Tuning a minibinder against the copper homeostasis protein CutC

The target was a homolog of the copper homeostasis protein CutC from Gammaproteobacteria, possibly just one domain of it. Its binding site combined an exposed strand, a neighboring helix and a patch of charged side chains.

Target sequence: MSYQLEVCIDNIESLAYAIAGGATRIELCSSLALGGLTPNAGLIKQAVQSSSIPIYVMIRPRQGDFLYDCDDVEIMAEDIRTASKYGAQGSCSDF

Starting minibinder, 83 residues: GFEIRVKMKGAPPPYELDAKGVPSRIAKYIVRYVIKKAERNELKEGIIKPEEIPGLSEENKKILSKHPLYLKPSPYRDLFNNQ

Here is the predicted structure of the unmutated complex.
Amino acid sequence: MSYQLEVCIDNIESLAYAIAGGATRIELCSSLALGGLTPNAGLIKQAVQSSSIPIYVMIRPRQGDFLYDCDDVEIMAEDIRTASKYGAQGSCSDF
Amino acid sequence: GFEIRVKMKGAPPPYELDAKGVPSRIAKYIVRYVIKKAERNELKEGIIKPEEIPGLSEENKKILSKHPLYLKPSPYRDLFNNQ
Repeated sequence: MSYQLEVCIDNIESLAYAIAGGATRIELCSSLALGGLTPNAGLIKQAVQSSSIPIYVMIRPRQGDFLYDCDDVEIMAEDIRTASKYGAQGSCSDF
Repeated sequence: GFEIRVKMKGAPPPYELDAKGVPSRIAKYIVRYVIKKAERNELKEGIIKPEEIPGLSEENKKILSKHPLYLKPSPYRDLFNNQ
């Protein structure tokens, strides 16, 4: 294909519309109005089950700056493992 | 709301479009329009007017007139380099 088009979403309804328009991959997050946070496991599982195109999961454990401490990093590591467990094609982080 | 990032073969930078506040049901029309522009090498920085997007109802055009769609070069150039 001559293009790559990613749509960033935080809900399942948007997934269907993005695919219907021709998106080639999804960045899945929660709370997009806050710039996007790591989606919960239920949303990841449902999005992967519902999607005919790759799902990439945003990894962002909290609002605020990106100066993550040891606890933040441990949360991010676990969230990356969870995303992989449920079949996400990859993960995205500002870290 | 949703956000679109697009890269064409041969196009130097990716473009992005922040559709904050736009209902999800309009997403497919915006995505289709951006793809058509990208396939024709017609992507450029600027505002996409609702009347340029095929398939929109008059109600959806009114909604978009309140939420300007600005297409700009994306700072996330490396997002499309993984395979």

The binder's first strand paired with the target's backbone from Ser2 to Cys8. Its first helix lay across target Tyr3 and Leu5 and the stretch from Ser14 to Gly22. All structures here were computer models, and their binding effects were predicted rather than measured.

1. The first round tried Ser24Trp in the binder's helix, where serine hydrogen-bonded to target Ser14 and rested against Tyr17. According to the prediction, this made the binder far worse at holding the target. The variant could not be placed with confidence, perhaps because the large ring did not fit where the helices met.

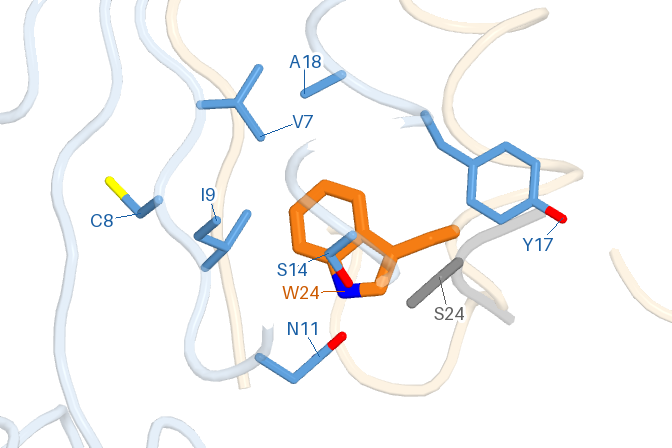
Binder Ser24Trp laid onto the earlier pose near target Ser14, Tyr17 and Ala18, with the old side chain gray, the new one orange and target residues blue. In every panel, a dashed line is a polar contact in that particular model; the text follows the consensus of the predictions, so the two can differ.

2. Asn82Ile changed a loop residue near the binder's end that had no consistent contact with the target. What followed was a large predicted impairment. Isoleucine made no lasting contact either, so the contacts did not explain the loss. The starting design stayed in place.

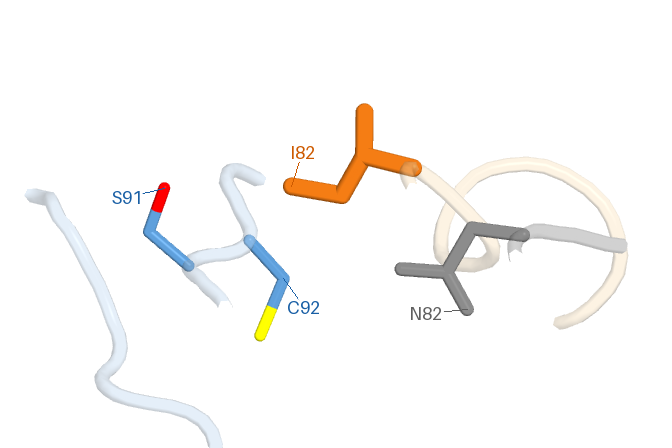
Binder Asn82Ile with target Ser91 and Cys92, the old binder laid onto the new pose.

3. Val34Leu lengthened a binder helix residue that sat against target Leu5. Applied to the starting design, it was predicted to favor binding, and the variant became the best design so far. Yet leucine only grazed Leu5, while binder Met8 lost target Tyr3 and binder Ile35 lost Leu5. The contacts offered no explanation, though leucine's greater preference for helices may have helped.

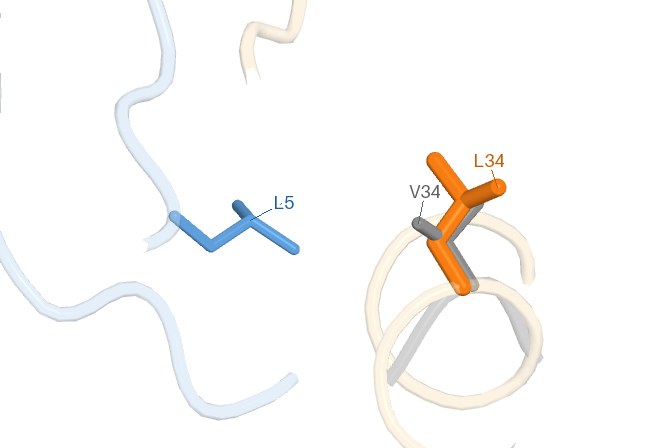
Binder Val34Leu beside target Leu5.

4. Arg25Val replaced a binder helix arginine that leaned on target Tyr17. Computationally, the variant bound comparably to the best design so far, and it was not kept. Valine still met Tyr17, and binder Lys20 gained contact with target Leu32. Touching the tyrosine apparently required neither length nor charge.

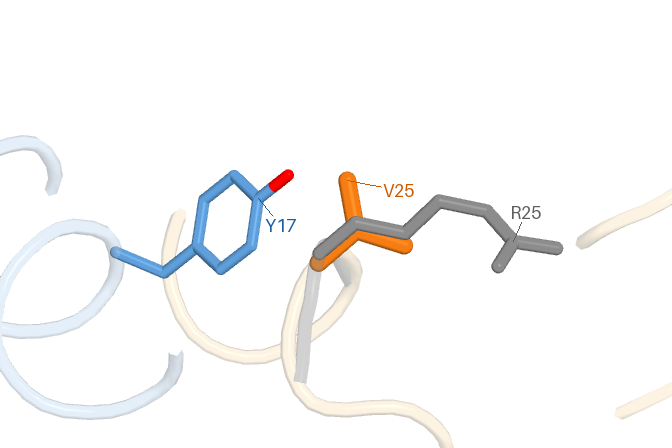
Binder Arg25Val beside target Tyr17.

5. Arg5Trp altered the binder's strand, where arginine paired with the backbone of target Glu6 and formed salt bridges to Glu6 and Glu27. In predicted binding, the variant was far inferior to the best design so far. Tryptophan kept the backbone bond and touched target Cys8, but a neutral ring cannot form salt bridges. Binder Arg77 picked up both glutamates, while binder Phe80 lost target Glu6 and Arg25. Charge supplied from the loop seemed a poor replacement for charge on the strand.

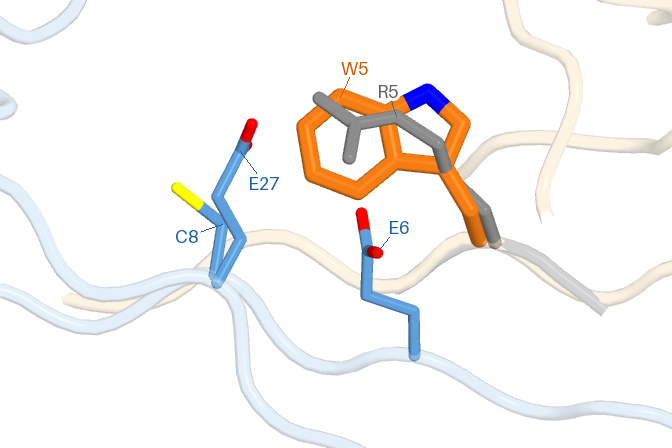
Binder Arg5Trp among target Glu6, Cys8 and Glu27.

6. Glu3Ile changed a binder strand residue that shared a backbone hydrogen bond with target Cys8 and touched Leu32. The computed consequence was strengthened binding, and the substitution was carried forward with Val34Leu. Isoleucine kept both contacts, binder Met8 regained target Ser2 and Tyr3, and binder Ile35 returned to target Leu5. A nonpolar side chain probably suited Leu32 better, and isoleucine's branching near the backbone (beta-branching) may have steadied the strand.

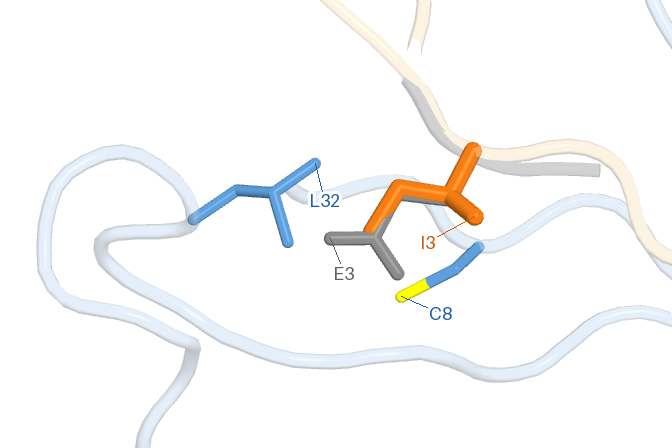
Binder Glu3Ile with target Cys8 and Leu32.

7. Ser24Val placed a branched side chain where the binder's serine now touched only target Ser14. The prediction made this variant much poorer at holding the target, and serine stayed. No reliable bound arrangement emerged. Even valine may have been too wide here, or its branching may have disturbed the helix.

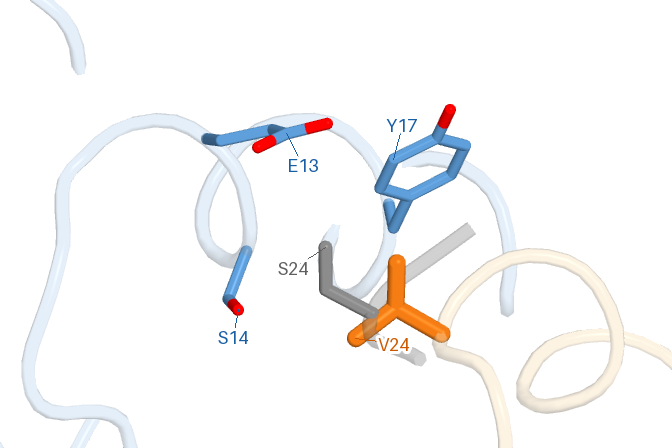
Binder Ser24Val near target Glu13, Ser14 and Tyr17.

8. Val6Met put a longer, flexible side chain on the binder's strand, where valine lay against target Leu5. Modelled binding was impaired. Methionine reached both target Tyr3 and Leu5, and binder Lys20 met target Leu32. However, binder Met8 lost target Ser2, and the backbone of binder Leu79 lost its hydrogen bond to target Arg25. The extra reach may have come at the expense of fit elsewhere.

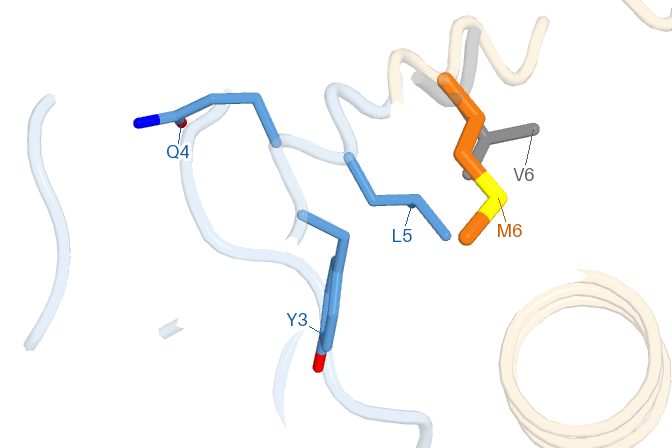
Binder Val6Met alongside target Tyr3, Gln4 and Leu5.

9. Ser24Trp came up again, now in a binder carrying Leu34 and Ile3, with the serine resting on target Ser14. Applied to the best design so far, it strongly disfavored predicted binding. Tryptophan touched target Val7, Tyr17, Ala18 and Gly21 and hydrogen-bonded to the Tyr17 backbone. Meanwhile, binder Val6, Arg25 and Lys28 lost target Leu5, Tyr17 and Ala20, respectively. The ring seemed to make room for itself by displacing other parts of the interface.

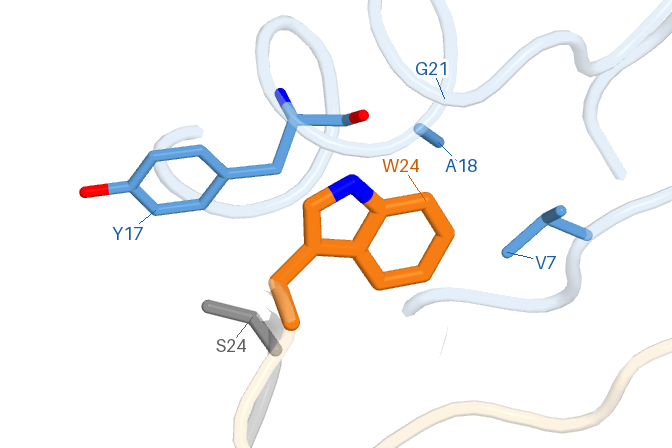
Binder Ser24Trp among target Val7, Tyr17, Ala18 and Gly21, the old binder laid onto the new pose.

10. Val6Ile added a carbon to the binder valine that contacted target Leu5. In the computation, this variant bound about as well as the best design so far, so valine remained. Isoleucine held on to Leu5, and binder Lys20 reached target Leu32. Unlike methionine, isoleucine shares valine's beta-branching, which probably preserved the fit.

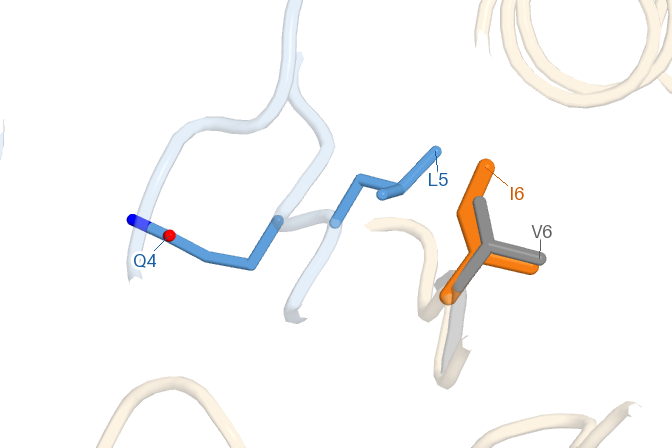
Binder Val6Ile alongside target Gln4 and Leu5.

11. Lys7Gln removed a positive charge from a binder strand residue paired with the backbone of target Gln4. For expected binding, the variant was superior, and it became the best design so far. The backbone bond persisted. Binder Ala38 gained target Tyr3 and binder Arg77 hydrogen-bonded to target Ser91, while binder Met8 left target Ser2 and Tyr3. Glutamine added no contact of its own, so the benefit may have been indirect.

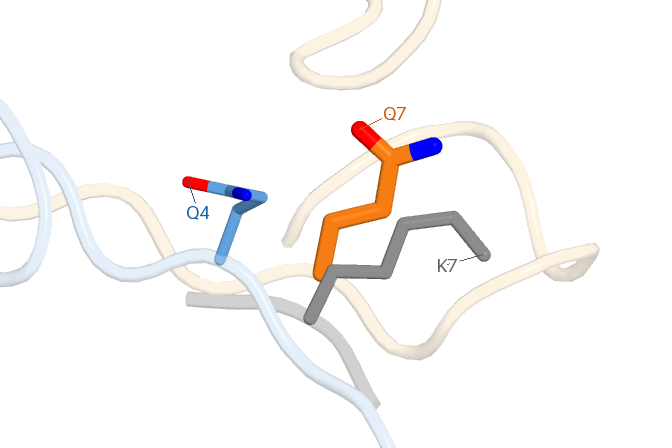
Binder Lys7Gln opposite target Gln4.

12. Val6Asn swapped the binder valine against target Leu5 for a polar residue of similar size. The predicted consequence was greatly weakened binding, and the variant had no dependable placement on the target. An amide is a poor partner for leucine and asparagine is a weak strand former, so either property could have contributed.

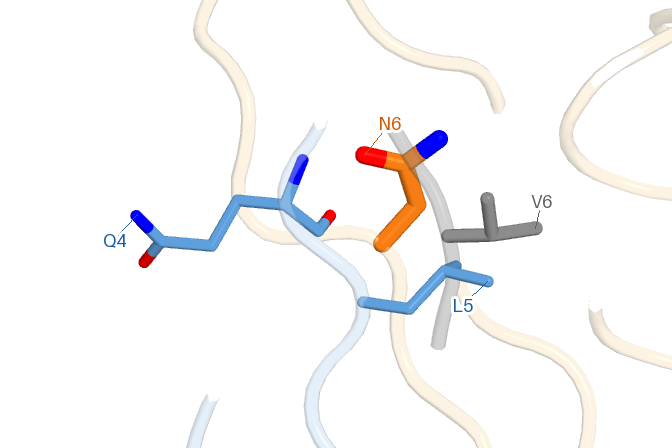
Binder Val6Asn near target Gln4 and Leu5.

13. Arg25Phe introduced an aromatic ring where the binder's arginine met target Tyr17. According to the prediction, the binder was no better or worse at holding the target, and arginine stayed. Phenylalanine kept the Tyr17 contact, binder Lys28 gained target Gly21, and binder Met8 lost target Met1. Bringing two rings together apparently offered no net advantage.

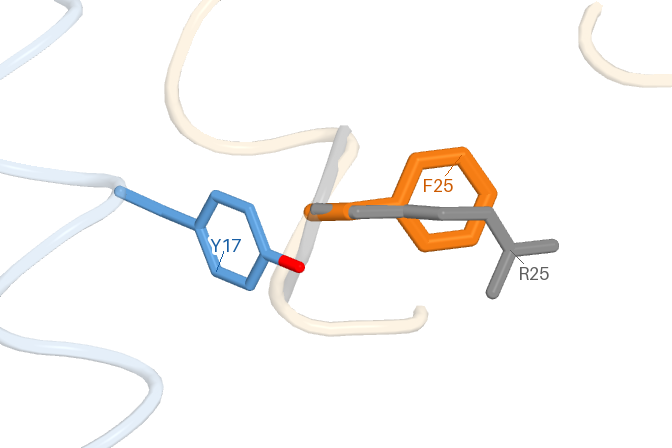
Binder Arg25Phe beside target Tyr17.

14. Ser24Pro replaced the binder serine, which at this stage touched target Ser14 and Tyr17. No net effect on computed binding followed, and the substitution was not kept. Proline retained both contacts and added target Glu13. Serine's hydroxyl therefore seemed dispensable, and proline's compact ring may have fitted where valine and tryptophan did not.

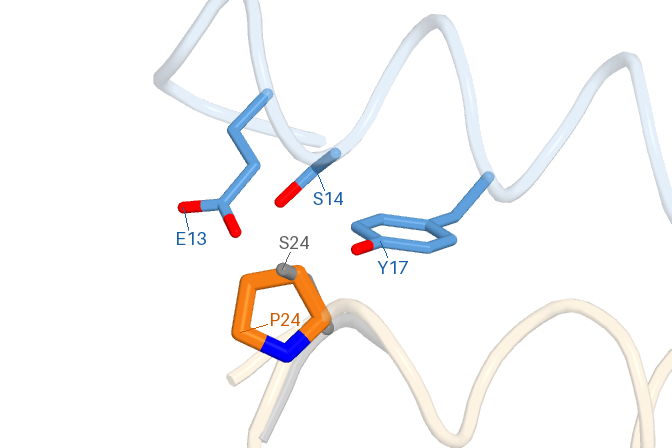
Binder Ser24Pro near target Glu13, Ser14 and Tyr17.

15. Arg25Lys exchanged one positive binder residue for another against target Tyr17. Applied to the best design so far, it was neutral for predicted binding and was not carried forward. Lysine still lay on Tyr17, while binder Met8 lost target Met1. Together with valine and phenylalanine, this suggested that a range of side chains could supply the contact.

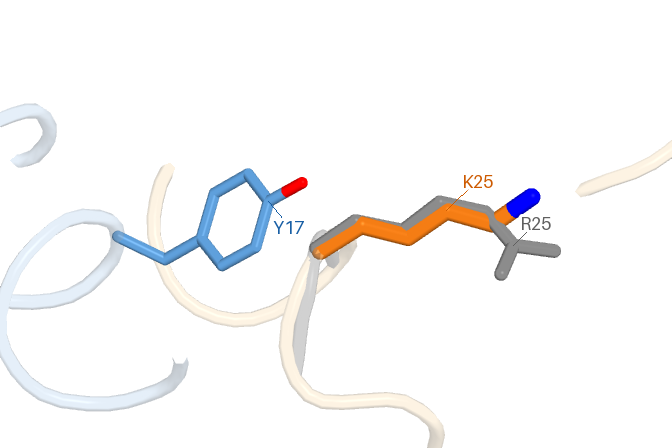
Binder Arg25Lys beside target Tyr17.

16. Arg5Gly removed the binder side chain that formed salt bridges with target Glu6 and Glu27. Computationally, the variant bound far less favorably than the best design so far. The backbone bond to Glu6 survived, but the bridges vanished. Binder Arg77 also lost its bridge to Glu27 and its proximity to target Arg25, and binder Met8 lost target Met1. As with tryptophan, the missing charge was a likely cause, perhaps compounded by glycine's flexibility.

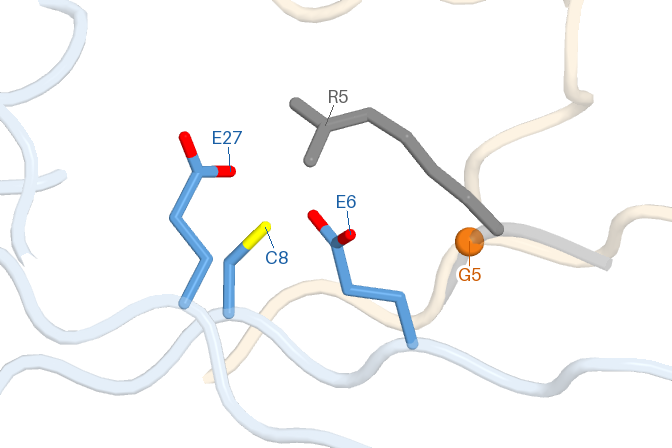
Binder Arg5Gly among target Glu6, Cys8 and Glu27.

The best design overall came from round 11 and combined Glu3Ile, Lys7Gln and Val34Leu. Its interface was modelled with confidence, and it was predicted to bind far better than the start.

Final sequence: GFIIRVQMKGAPPPYELDAKGVPSRIAKYIVRYLIKKAERNELKEGIIKPEEIPGLSEENKKILSKHPLYLKPSPYRDLFNNQ

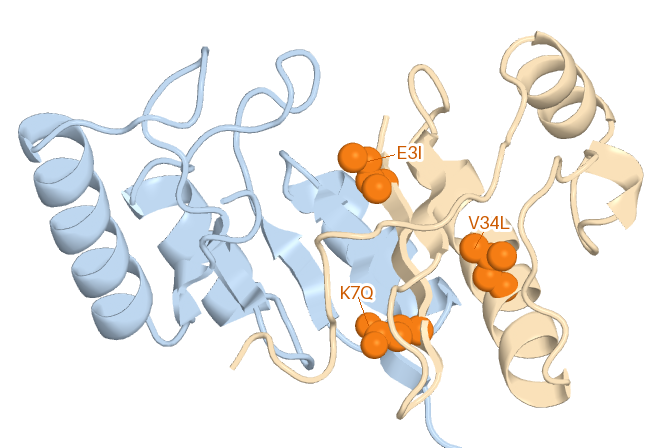
The whole final complex, with the target pale blue, the binder pale orange and side chains that differ from the start as orange spheres.

Against this target, the predictions favored a binder strand that paired with the target's backbone through binder positions 3, 5, 7 and 9. Along it, they preferred isoleucine to glutamate at 3, glutamine to lysine at 7, and arginine at 5 facing target Glu6 and Glu27. Position 6 did best with a nonpolar, beta-branched valine or isoleucine against target Leu5.

On the binder's helix, they favored compact serine or proline at 24 and leucine over valine at 34, while 25 tolerated every residue tried. Binder Val31 and Ile35 covered target Leu5, and Arg77, Leu79 and Phe80 added loop contacts, though none of these was varied. The predictions argued against tryptophan or glycine at binder position 5, methionine or asparagine at 6, tryptophan or valine at 24, and isoleucine at 82.